Mutating an antibody Fv against a bacterial DUF1830 protein

The target, a bacterial DUF1830 domain-containing protein or one domain of it, has the sequence: MLKFNLETSFVVCINNQEYQASLEVRKIYQIIPDSRAAEHQFIRVIDESGEDYLYPVAYFVPIELPKAVEVIFA

The starting antibody Fv has the sequence: VH: QVQLQESGPGLVKPSETLSLTCTVSGYSISSLYSWNWIRQPFGKGLEWMGYISFLGTTSFNPSLKNRVTISRDTSKNQFSLKLSSVTAADTAVYYCARYDIQYNKYYWGQGTTVTVSS VL: DIQMTQSPSSLSASVGDRVTITCRASQDRIDSINWYQQKPGKAPKLLIYYIDTLQSGVPSRFSGSGSGTDYTFTISSLQPEDIATYFCQQKYRSLKTFGGGTKLEIK

Predicted structure:
């Protein structure tokens, strides 16, 4: 199981149970650091709505993107 | 820079449909974010009415759900509000707004006053 | 179906006073609690987001705290320019609910 760190900016959704309207499995999402959420096993994710929500951290895997790909999310 | 401008009639008769349009410049409404309608009765609090997302999906305040429709015209970079069966209680200032996650705030339009009166 | 109960609805205080405003959510599932300041004729201004994070450019006398269903907004030493109406806002998924507001006046 990969672990998140403070510099993780992107994740892949691996589970969307109960969140099918806002998350797609295998899709890349940008996150916002939120240490309080992390203390409670949540991660703050910019989902399909374009707004941030708290999701279970276990539903995601961190990834590193090449810089050329990162600019698409900016 | 992003700018939002509300337009529509300032006076609507009871039982009719209130219709407003938000014209957006400086950012494509289909690129990202949610595009919101928020109202404020004079001297009272704010009420979020709903949004249309950059993907075209909608979400509405449950207290207004049966009366609110939000749509968009991406070719004109506009999104619109329809509120059916209005009463005097719907008299308010209406704002369109983009929720800007980068600054954690809404980019507000200028607001337009709509009065519901015979 | 989330309600935000904000108290007090109005408050009168002297310059230099510590001011506390509270909001209680009807449910304990929350993505965000924000606090806004609104002056007459203007759109609301964000002061605090994610419960306790101060927005850039906002004076440090403003703060937020809370957990579960109970949240507070504090002005540590009231200044004359702080006269305004203050709103809390809960966000849970797509749903956004504002508190009823607190009108703050100077004695």
């Amino acid at each position: 199981m990969l672990k998140f760190n403070l510099e993780t900016s992107f994740v892949v959704c691996i589970n969307n149970q109960e969140y099918q309207a806002s998350l797609e499995v295998r899709k890349i999402y940008q996150i916002i650091p939120d240490s309080r959420a992390a203390e409670h096993q949540f991660i703050r994710v910019i989902d399909e709505s374009g707004e941030d929500y708290l999701y279970p951290v276990a539903y995601f895997v961190p990834i590193e993107l090449p810089k050329a790909v990162e600019v698409i999310f900016a | 820079q992003v700018q939002l401008q509300e337009s529509g009639p300032g006076l609507v008769k009871p039982s009719e449909t209130l219709s407003l349009t938000c014209t957006v410049s400086g950012y494509s409404i289909s690129s990202l974010y949610s595009w919101n309608w928020i109202r404020q009765p004079f001297g009272k609090g704010l009420e979020w009415m709903g949004y249309i997302s950059f993907l075209g999906t909608t979400s509405f305040n449950p207290s207004l759900k049966n009366r609110v429709t939000i749509s968009r015209d991406t070719s004109k970079n506009q999104f619109s509000l329809k509120l059916s069966s209005v009463t005097a209680a719907d008299t308010a200032v209406y704002y369109c707004a983009r929720y800007d996650i980068q600054y954690n705030k809404y980019y507000w339009g200028q607001g337009t006053t709509v009065t519901v009166s015979s | 179906d989330i309600q935000m109960t904000q108290s007090p609805s109005s408050l009168s205080a002297s310059v230099g006073d510590r001011v506390t405003i509270t909001c209680r959510a009807s449910q304990d599932r929350i993505d965000s609690i924000n606090w806004y300041q609104q002056k007459p004729g203007k759109a609301p201004k964000l002061l605090i987001y994610y419960i306790d994070t101060l927005q850039s450019g906002v004076p440090s006398r403003f703060s937020g705290s809370g957990s579960g269903t109970d949240y507070t907004f504090t002005i540590s030493s009231l200044q004359p320019e702080d006269i305004a109406t203050y709103f809390c806002q809960q966000k849970y998924r797509s749903l956004k609910t504002f508190g009823g507001g607190t009108k703050l006046e100077i004695k």

The site centres on the target's strand residues Glu51, Asp52 and Tyr53, flanked by Arg44, Ile46, loop residue Ser49 and helical Arg36. Numbering is sequential along each chain, and residues without a heavy-chain or light-chain label belong to the target. All structures and binding outcomes here are computed, not measured. Each trial mutates the best design so far, called the incumbent.

Trial 1 combines light-chain T53N and K96R. The CDR-L2 threonine has no steady contact, while the CDR-L3 lysine forms a salt bridge with Glu51. The variant is flagged as probably looser than the incumbent in the predictions. It cannot be placed reliably on the target, so its contacts are unknown. Arginine keeps the charge, but its broad tip may fit less well.

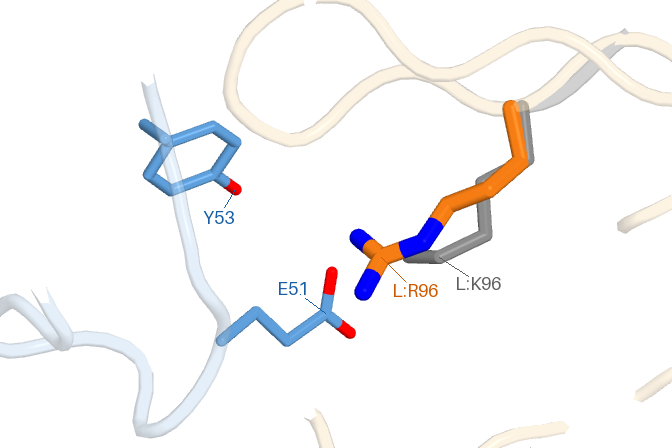
Light-chain K96R, laid onto the earlier design's pose, by Glu51 and Tyr53, with the old side chain gray, the new one orange and target residues blue. These views use one predicted model apiece and draw its polar contacts as dashes; some don't hold up in repeat predictions, and the text doesn't count them.

Trial 2 pairs light-chain K91R with K96R. Light-chain Lys91, also in CDR-L3, forms salt bridges with Glu51 and Asp52 and lies against Tyr53. Affinity is estimated to be lower than the incumbent's. Again no dependable pose emerges; two larger cations may crowd this acidic patch.

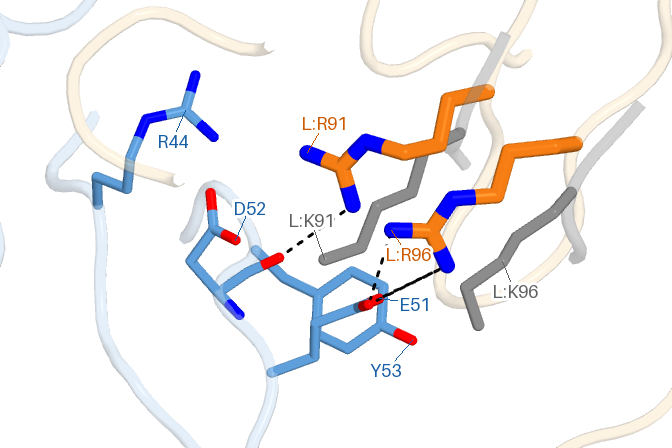
Light-chain K91R and K96R with Arg44, Glu51, Asp52 and Tyr53.

Trial 3 joins light-chain K96R to S32D, at a CDR-L1 serine with no steady contact. The modelled association seems to deteriorate, and the pose is again uncertain. Suspicion falls on K96R, common to all three variants, although it is never tested alone.

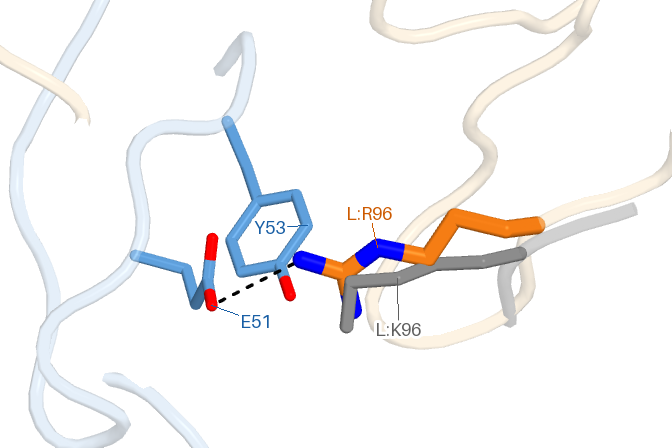
Light-chain K96R beside Glu51 and Tyr53.

Trial 4 combines light-chain S32D with heavy-chain W35D in CDR-H1. Neither original residue touches the target steadily. The pair greatly strengthens the predicted interaction, and this variant becomes the incumbent. Neither aspartate makes a steady contact either. Elsewhere, heavy-chain Leu32 meets Ile46, heavy-chain Tyr51 hydrogen-bonds to the Ser49 backbone and heavy-chain Ser53 meets Gly50, while light-chain Tyr50 loses its hydrogen bond to Asp52. The loops may have resettled, but these contacts hardly explain so large a gain.

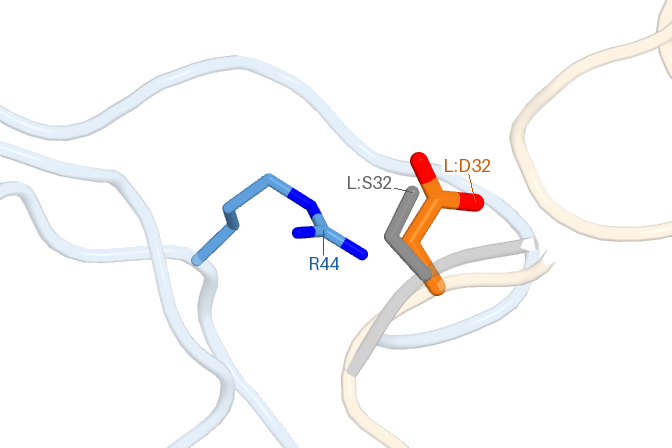
Light-chain S32D with Arg44.

Trial 5 makes heavy-chain Y99R and Q102L in CDR-H3. The tyrosine rests against Glu51 and hydrogen-bonds to Asp52; the glutamine grazes Ile32. The variant is predicted to bind better and takes over as incumbent. Heavy-chain Arg99 forms salt bridges with both Glu51 and Asp52, whereas the leucine only brushes Gln30 and Ile32. Heavy-chain Ser31 gains a hydrogen bond to the Ala74 backbone, and some contacts with Ile46 lapse. A cation serving two carboxylates is the likeliest benefit, though the mutations are not separated.

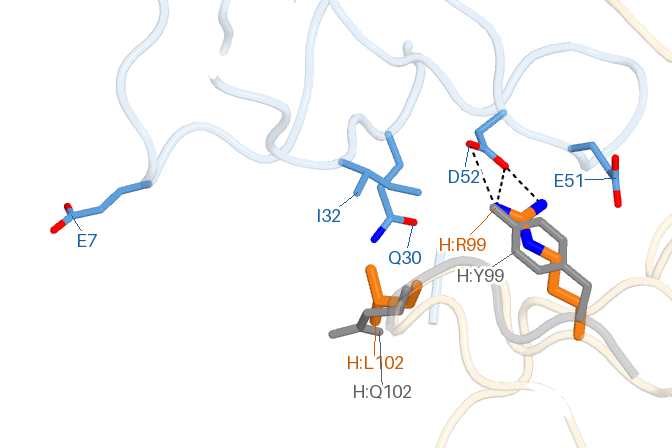
Heavy-chain Y99R and Q102L with Glu7, Gln30, Ile32, Glu51 and Asp52.

Trial 6 makes heavy-chain L32F and I101L. The CDR-H1 leucine skims Gln30, Ile46 and Phe73, and the CDR-H3 isoleucine sits against Ile46, Glu51 and Asp52. Predicted binding is probably indistinguishable from the incumbent's, so neither is kept. The phenylalanine settles more firmly against its three neighbours, while the new leucine loses Asp52. The changes may cancel, or both may matter little.

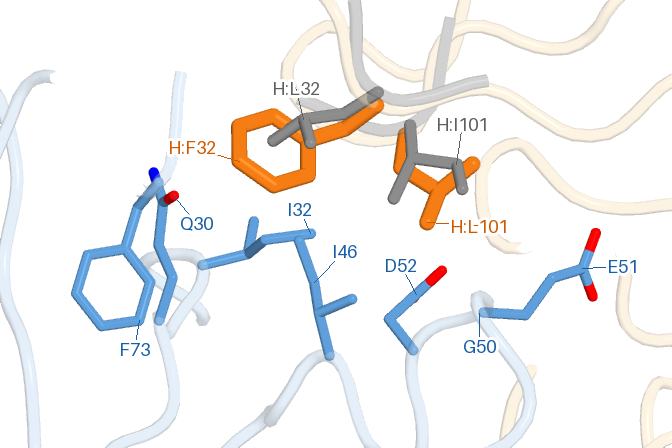
Heavy-chain I101L and L32F with Gln30, Ile32, Ile46, Gly50, Glu51, Asp52 and Phe73.

Trial 7 combines heavy-chain Y51W with light-chain R93K. The CDR-H2 tyrosine contacts Glu51 and hydrogen-bonds to Tyr53; the CDR-L3 arginine lies against Tyr53 and hydrogen-bonds to the Leu54 backbone. Estimated affinity is close to that of the incumbent, which stands. Tryptophan keeps the Glu51 contact, lysine only grazes Tyr53, and both hydrogen bonds disappear. Those bonds seem dispensable, perhaps because water can satisfy the same groups.

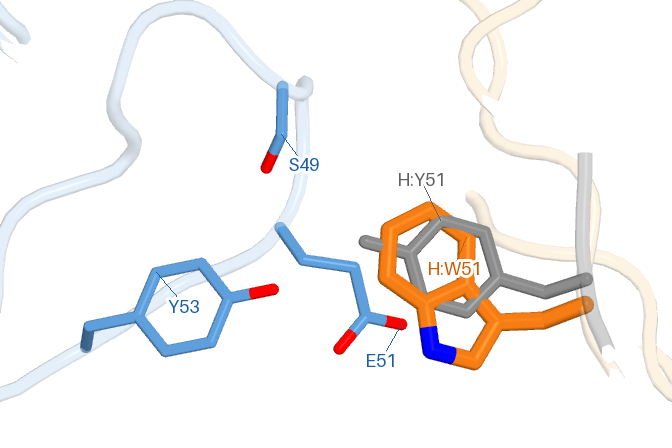
Heavy-chain Y51W with Ser49, Glu51 and Tyr53.

Trial 8 makes heavy-chain S34A and light-chain D32E. The CDR-H1 serine touches Glu51 and hydrogen-bonds to it, while the aspartate has no steady partner. The modelled association seems to hold, and the incumbent stays. Alanine keeps the contact without the bond, and the longer glutamate approaches the like-charged Asp52. Neither change appears costly.

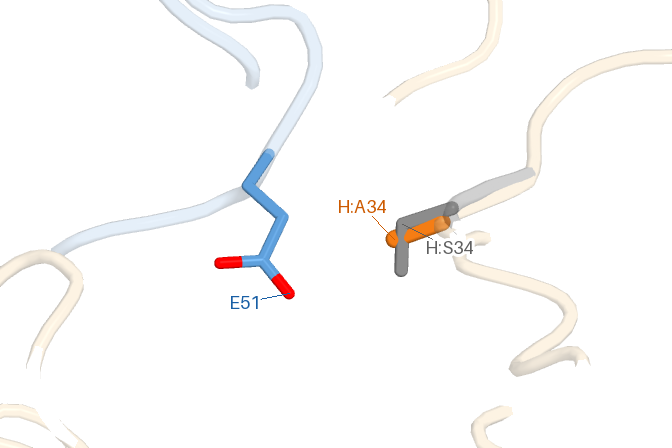
Heavy-chain S34A beside Glu51.

Trial 9 makes heavy-chain S34L and light-chain R93Y, replacing that serine at Glu51 and the arginine at Tyr53 and Leu54. The pair leaves the predicted interaction essentially alone and is not adopted. Leucine lies against Glu51, and the new tyrosine scarcely reaches Tyr53. Heavy-chain Tyr51 shifts its hydrogen bond to Glu51, and light-chain Asp32 gains a salt bridge with Arg44, which may offset what is lost.

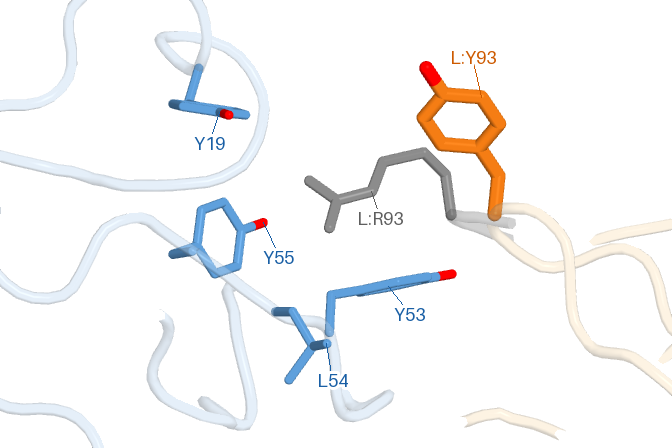
Light-chain R93Y with Tyr19, Tyr53, Leu54 and Tyr55.

Trial 10 combines heavy-chain S34Y, again at the serine bonded to Glu51, with light-chain Y50W, at a CDR-L2 tyrosine resting on Arg44. The variant is predicted to bind far worse and is dropped. The new tyrosine still hydrogen-bonds to Glu51, and tryptophan reaches Ile32 and Asp34 as well as Arg44. However, heavy-chain Arg99 loses both salt bridges, and heavy-chain Ile101 leaves Glu51. One or both larger rings probably disturb the charged centre, a cost that extra contact does not repay.

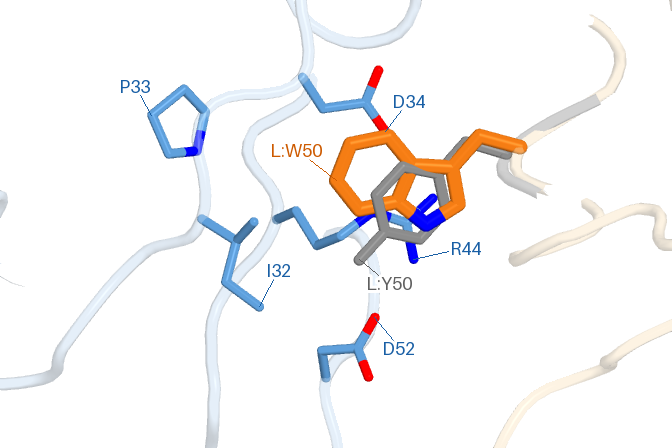
Light-chain Y50W with Ile32, Pro33, Asp34, Arg44 and Asp52.

Trial 11 makes heavy-chain R99T and light-chain D31S. The arginine bridges Glu51 and Asp52. The CDR-L1 aspartate touches Tyr53, hydrogen-bonds to the Leu54 backbone and bonds to Arg44 through its own backbone. The prediction flags the variant as probably much looser than the incumbent, and it yields no trustworthy pose. Threonine lacks the charge and reach to bridge the two acids, though shortening the aspartate may also contribute.

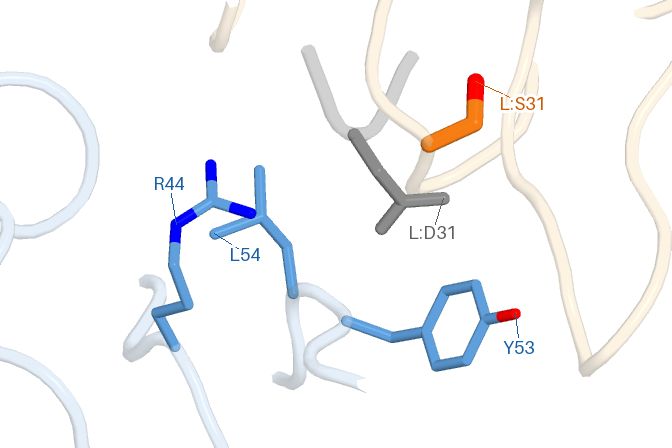
Light-chain D31S with Arg44, Tyr53 and Leu54.

Trial 12 combines heavy-chain T57L with light-chain R93T. The CDR-H2 threonine touches Ser49 and hydrogen-bonds to its backbone; the arginine engages Tyr53 and Leu54. Affinity is estimated to fall below the incumbent's. Leucine keeps only the contact with Ser49, and the new threonine merely brushes Tyr53. Lysine and tyrosine gave up the same light-chain contacts without evident cost, so the shape of either new side chain may be responsible.

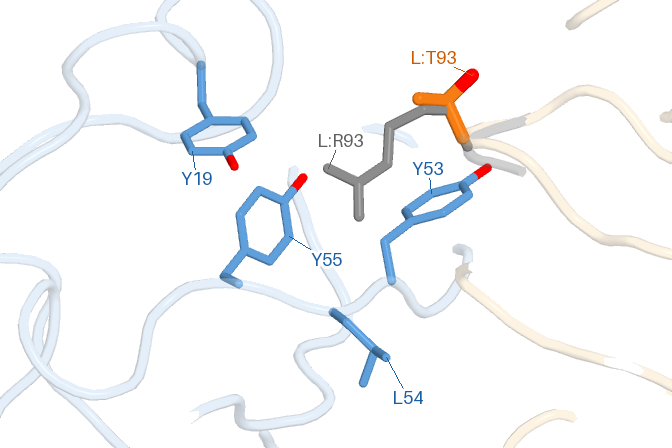
Light-chain R93T with Tyr19, Tyr53, Leu54 and Tyr55.

Trial 13 makes heavy-chain S31G and S34H in CDR-H1, where the serines hydrogen-bond to the Ala74 backbone and to Glu51, respectively. The modelled association seems to weaken. Glycine has no steady contact, histidine touches Glu51 without bonding, and heavy-chain Ile101 again leaves Glu51. Since alanine and leucine were tolerated, a rigid ring may fit poorly here, or glycine may loosen the loop.

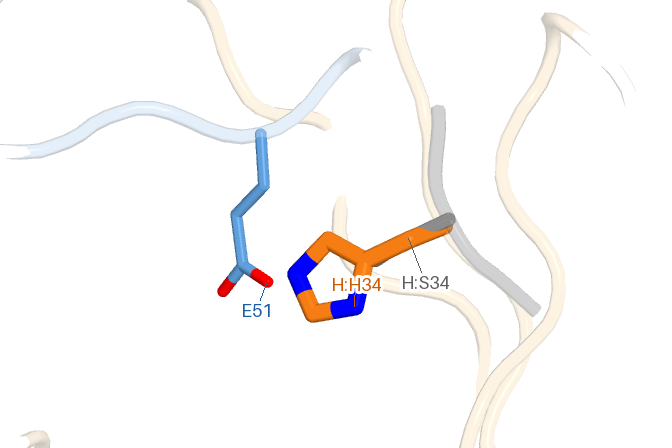
Heavy-chain S34H beside Glu51.

Trial 14 combines heavy-chain S34E, facing Glu51, with light-chain D31V, at the aspartate that engages Arg44, Tyr53 and Leu54. The pair weakens the predicted interaction. Glutamate puts a negative charge next to Glu51, and valine retains none of the aspartate's steady contacts. Repulsion and lost anchoring are both plausible causes.

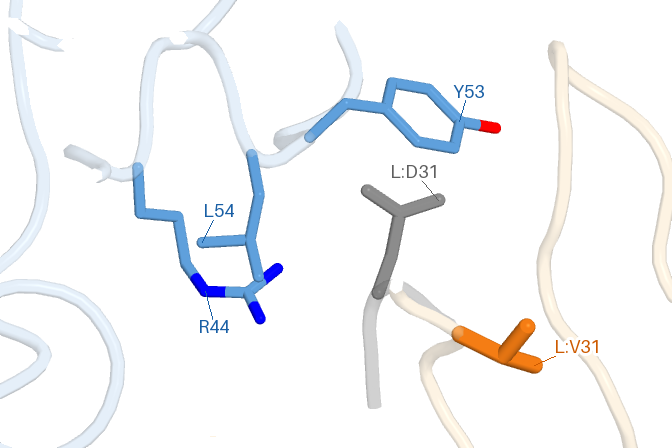
Light-chain D31V with Arg44, Tyr53 and Leu54.

Trial 15 makes heavy-chain S31K and T57V. The serine hydrogen-bonds to the Ala74 backbone, and the threonine to that of Ser49. The variant is predicted to bind better and is kept as the incumbent. Both bonds vanish: lysine just grazes Ala74, and valine rests against Ser49. The contacts do not explain the gain. Valine, unlike leucine, preserves threonine's shape, and lysine may be drawn toward the acidic target, but neither idea is tested separately.

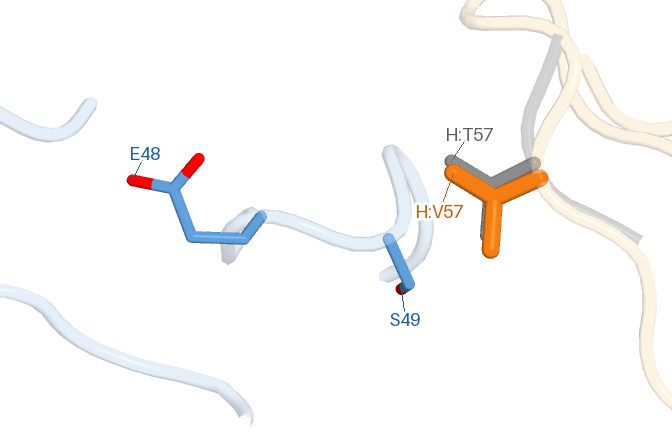
Heavy-chain T57V with Glu48 and Ser49.

Trial 16 makes light-chain I51V and Y92F. The CDR-L2 isoleucine lies against Arg36, and the CDR-L3 tyrosine has no steady contact. Predicted binding is probably indistinguishable from that of the incumbent, which remains. Valine still meets Arg36 and phenylalanine stays uninvolved, so the removed methyl and hydroxyl groups seem to matter little.

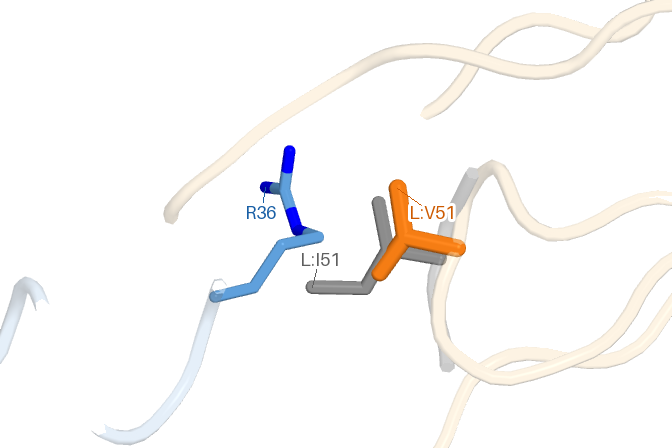
Light-chain I51V beside Arg36.

The best design overall comes from trial 15 and carries heavy-chain S31K, W35D, T57V, Y99R and Q102L with light-chain S32D. It is predicted to bind far better than the starting Fv, with a confidently modelled interface. Its sequence is: VH: QVQLQESGPGLVKPSETLSLTCTVSGYSISKLYSDNWIRQPFGKGLEWMGYISFLGVTSFNPSLKNRVTISRDTSKNQFSLKLSSVTAADTAVYYCARRDILYNKYYWGQGTTVTVSS VL: DIQMTQSPSSLSASVGDRVTITCRASQDRIDDINWYQQKPGKAPKLLIYYIDTLQSGVPSRFSGSGSGTDYTFTISSLQPEDIATYFCQQKYRSLKTFGGGTKLEIK

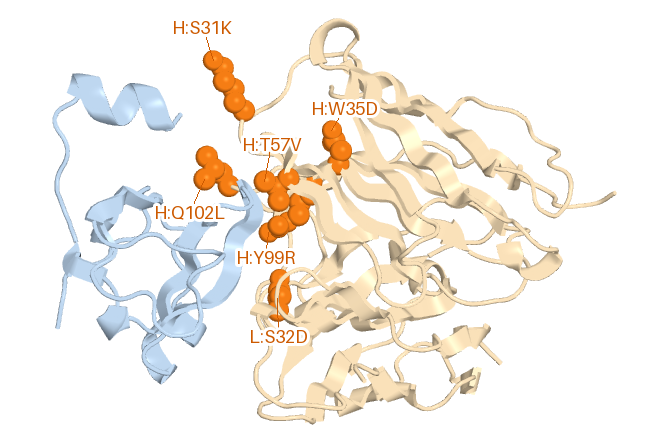
The whole final complex, with the target pale blue, the binder pale orange and side chains that differ from the start as orange spheres.

For this target, the predictions favor positive charge facing Glu51 and Asp52: arginine at heavy-chain 99 and lysine at light-chain 96, with light-chain Lys91 left in place. Around that centre they favor an aliphatic heavy-chain 101 against Ile46, a compact heavy-chain 57 against Ser49, light-chain Asp31 beside Tyr53 and Leu54, and light-chain Tyr50 on Arg44. Light-chain Asp52 keeps its salt bridge with Arg36 but is never varied. The aspartates at heavy-chain 35 and light-chain 32 accompany the largest predicted gain, for reasons that remain unclear.

The predictions disfavor arginine at light-chain 96, a ring or an acid at heavy-chain 34, and added bulk that displaces the central salt bridges, whereas several outlying hydrogen bonds appear expendable. Because every mutation is tested with a partner, each preference for a single position remains an inference.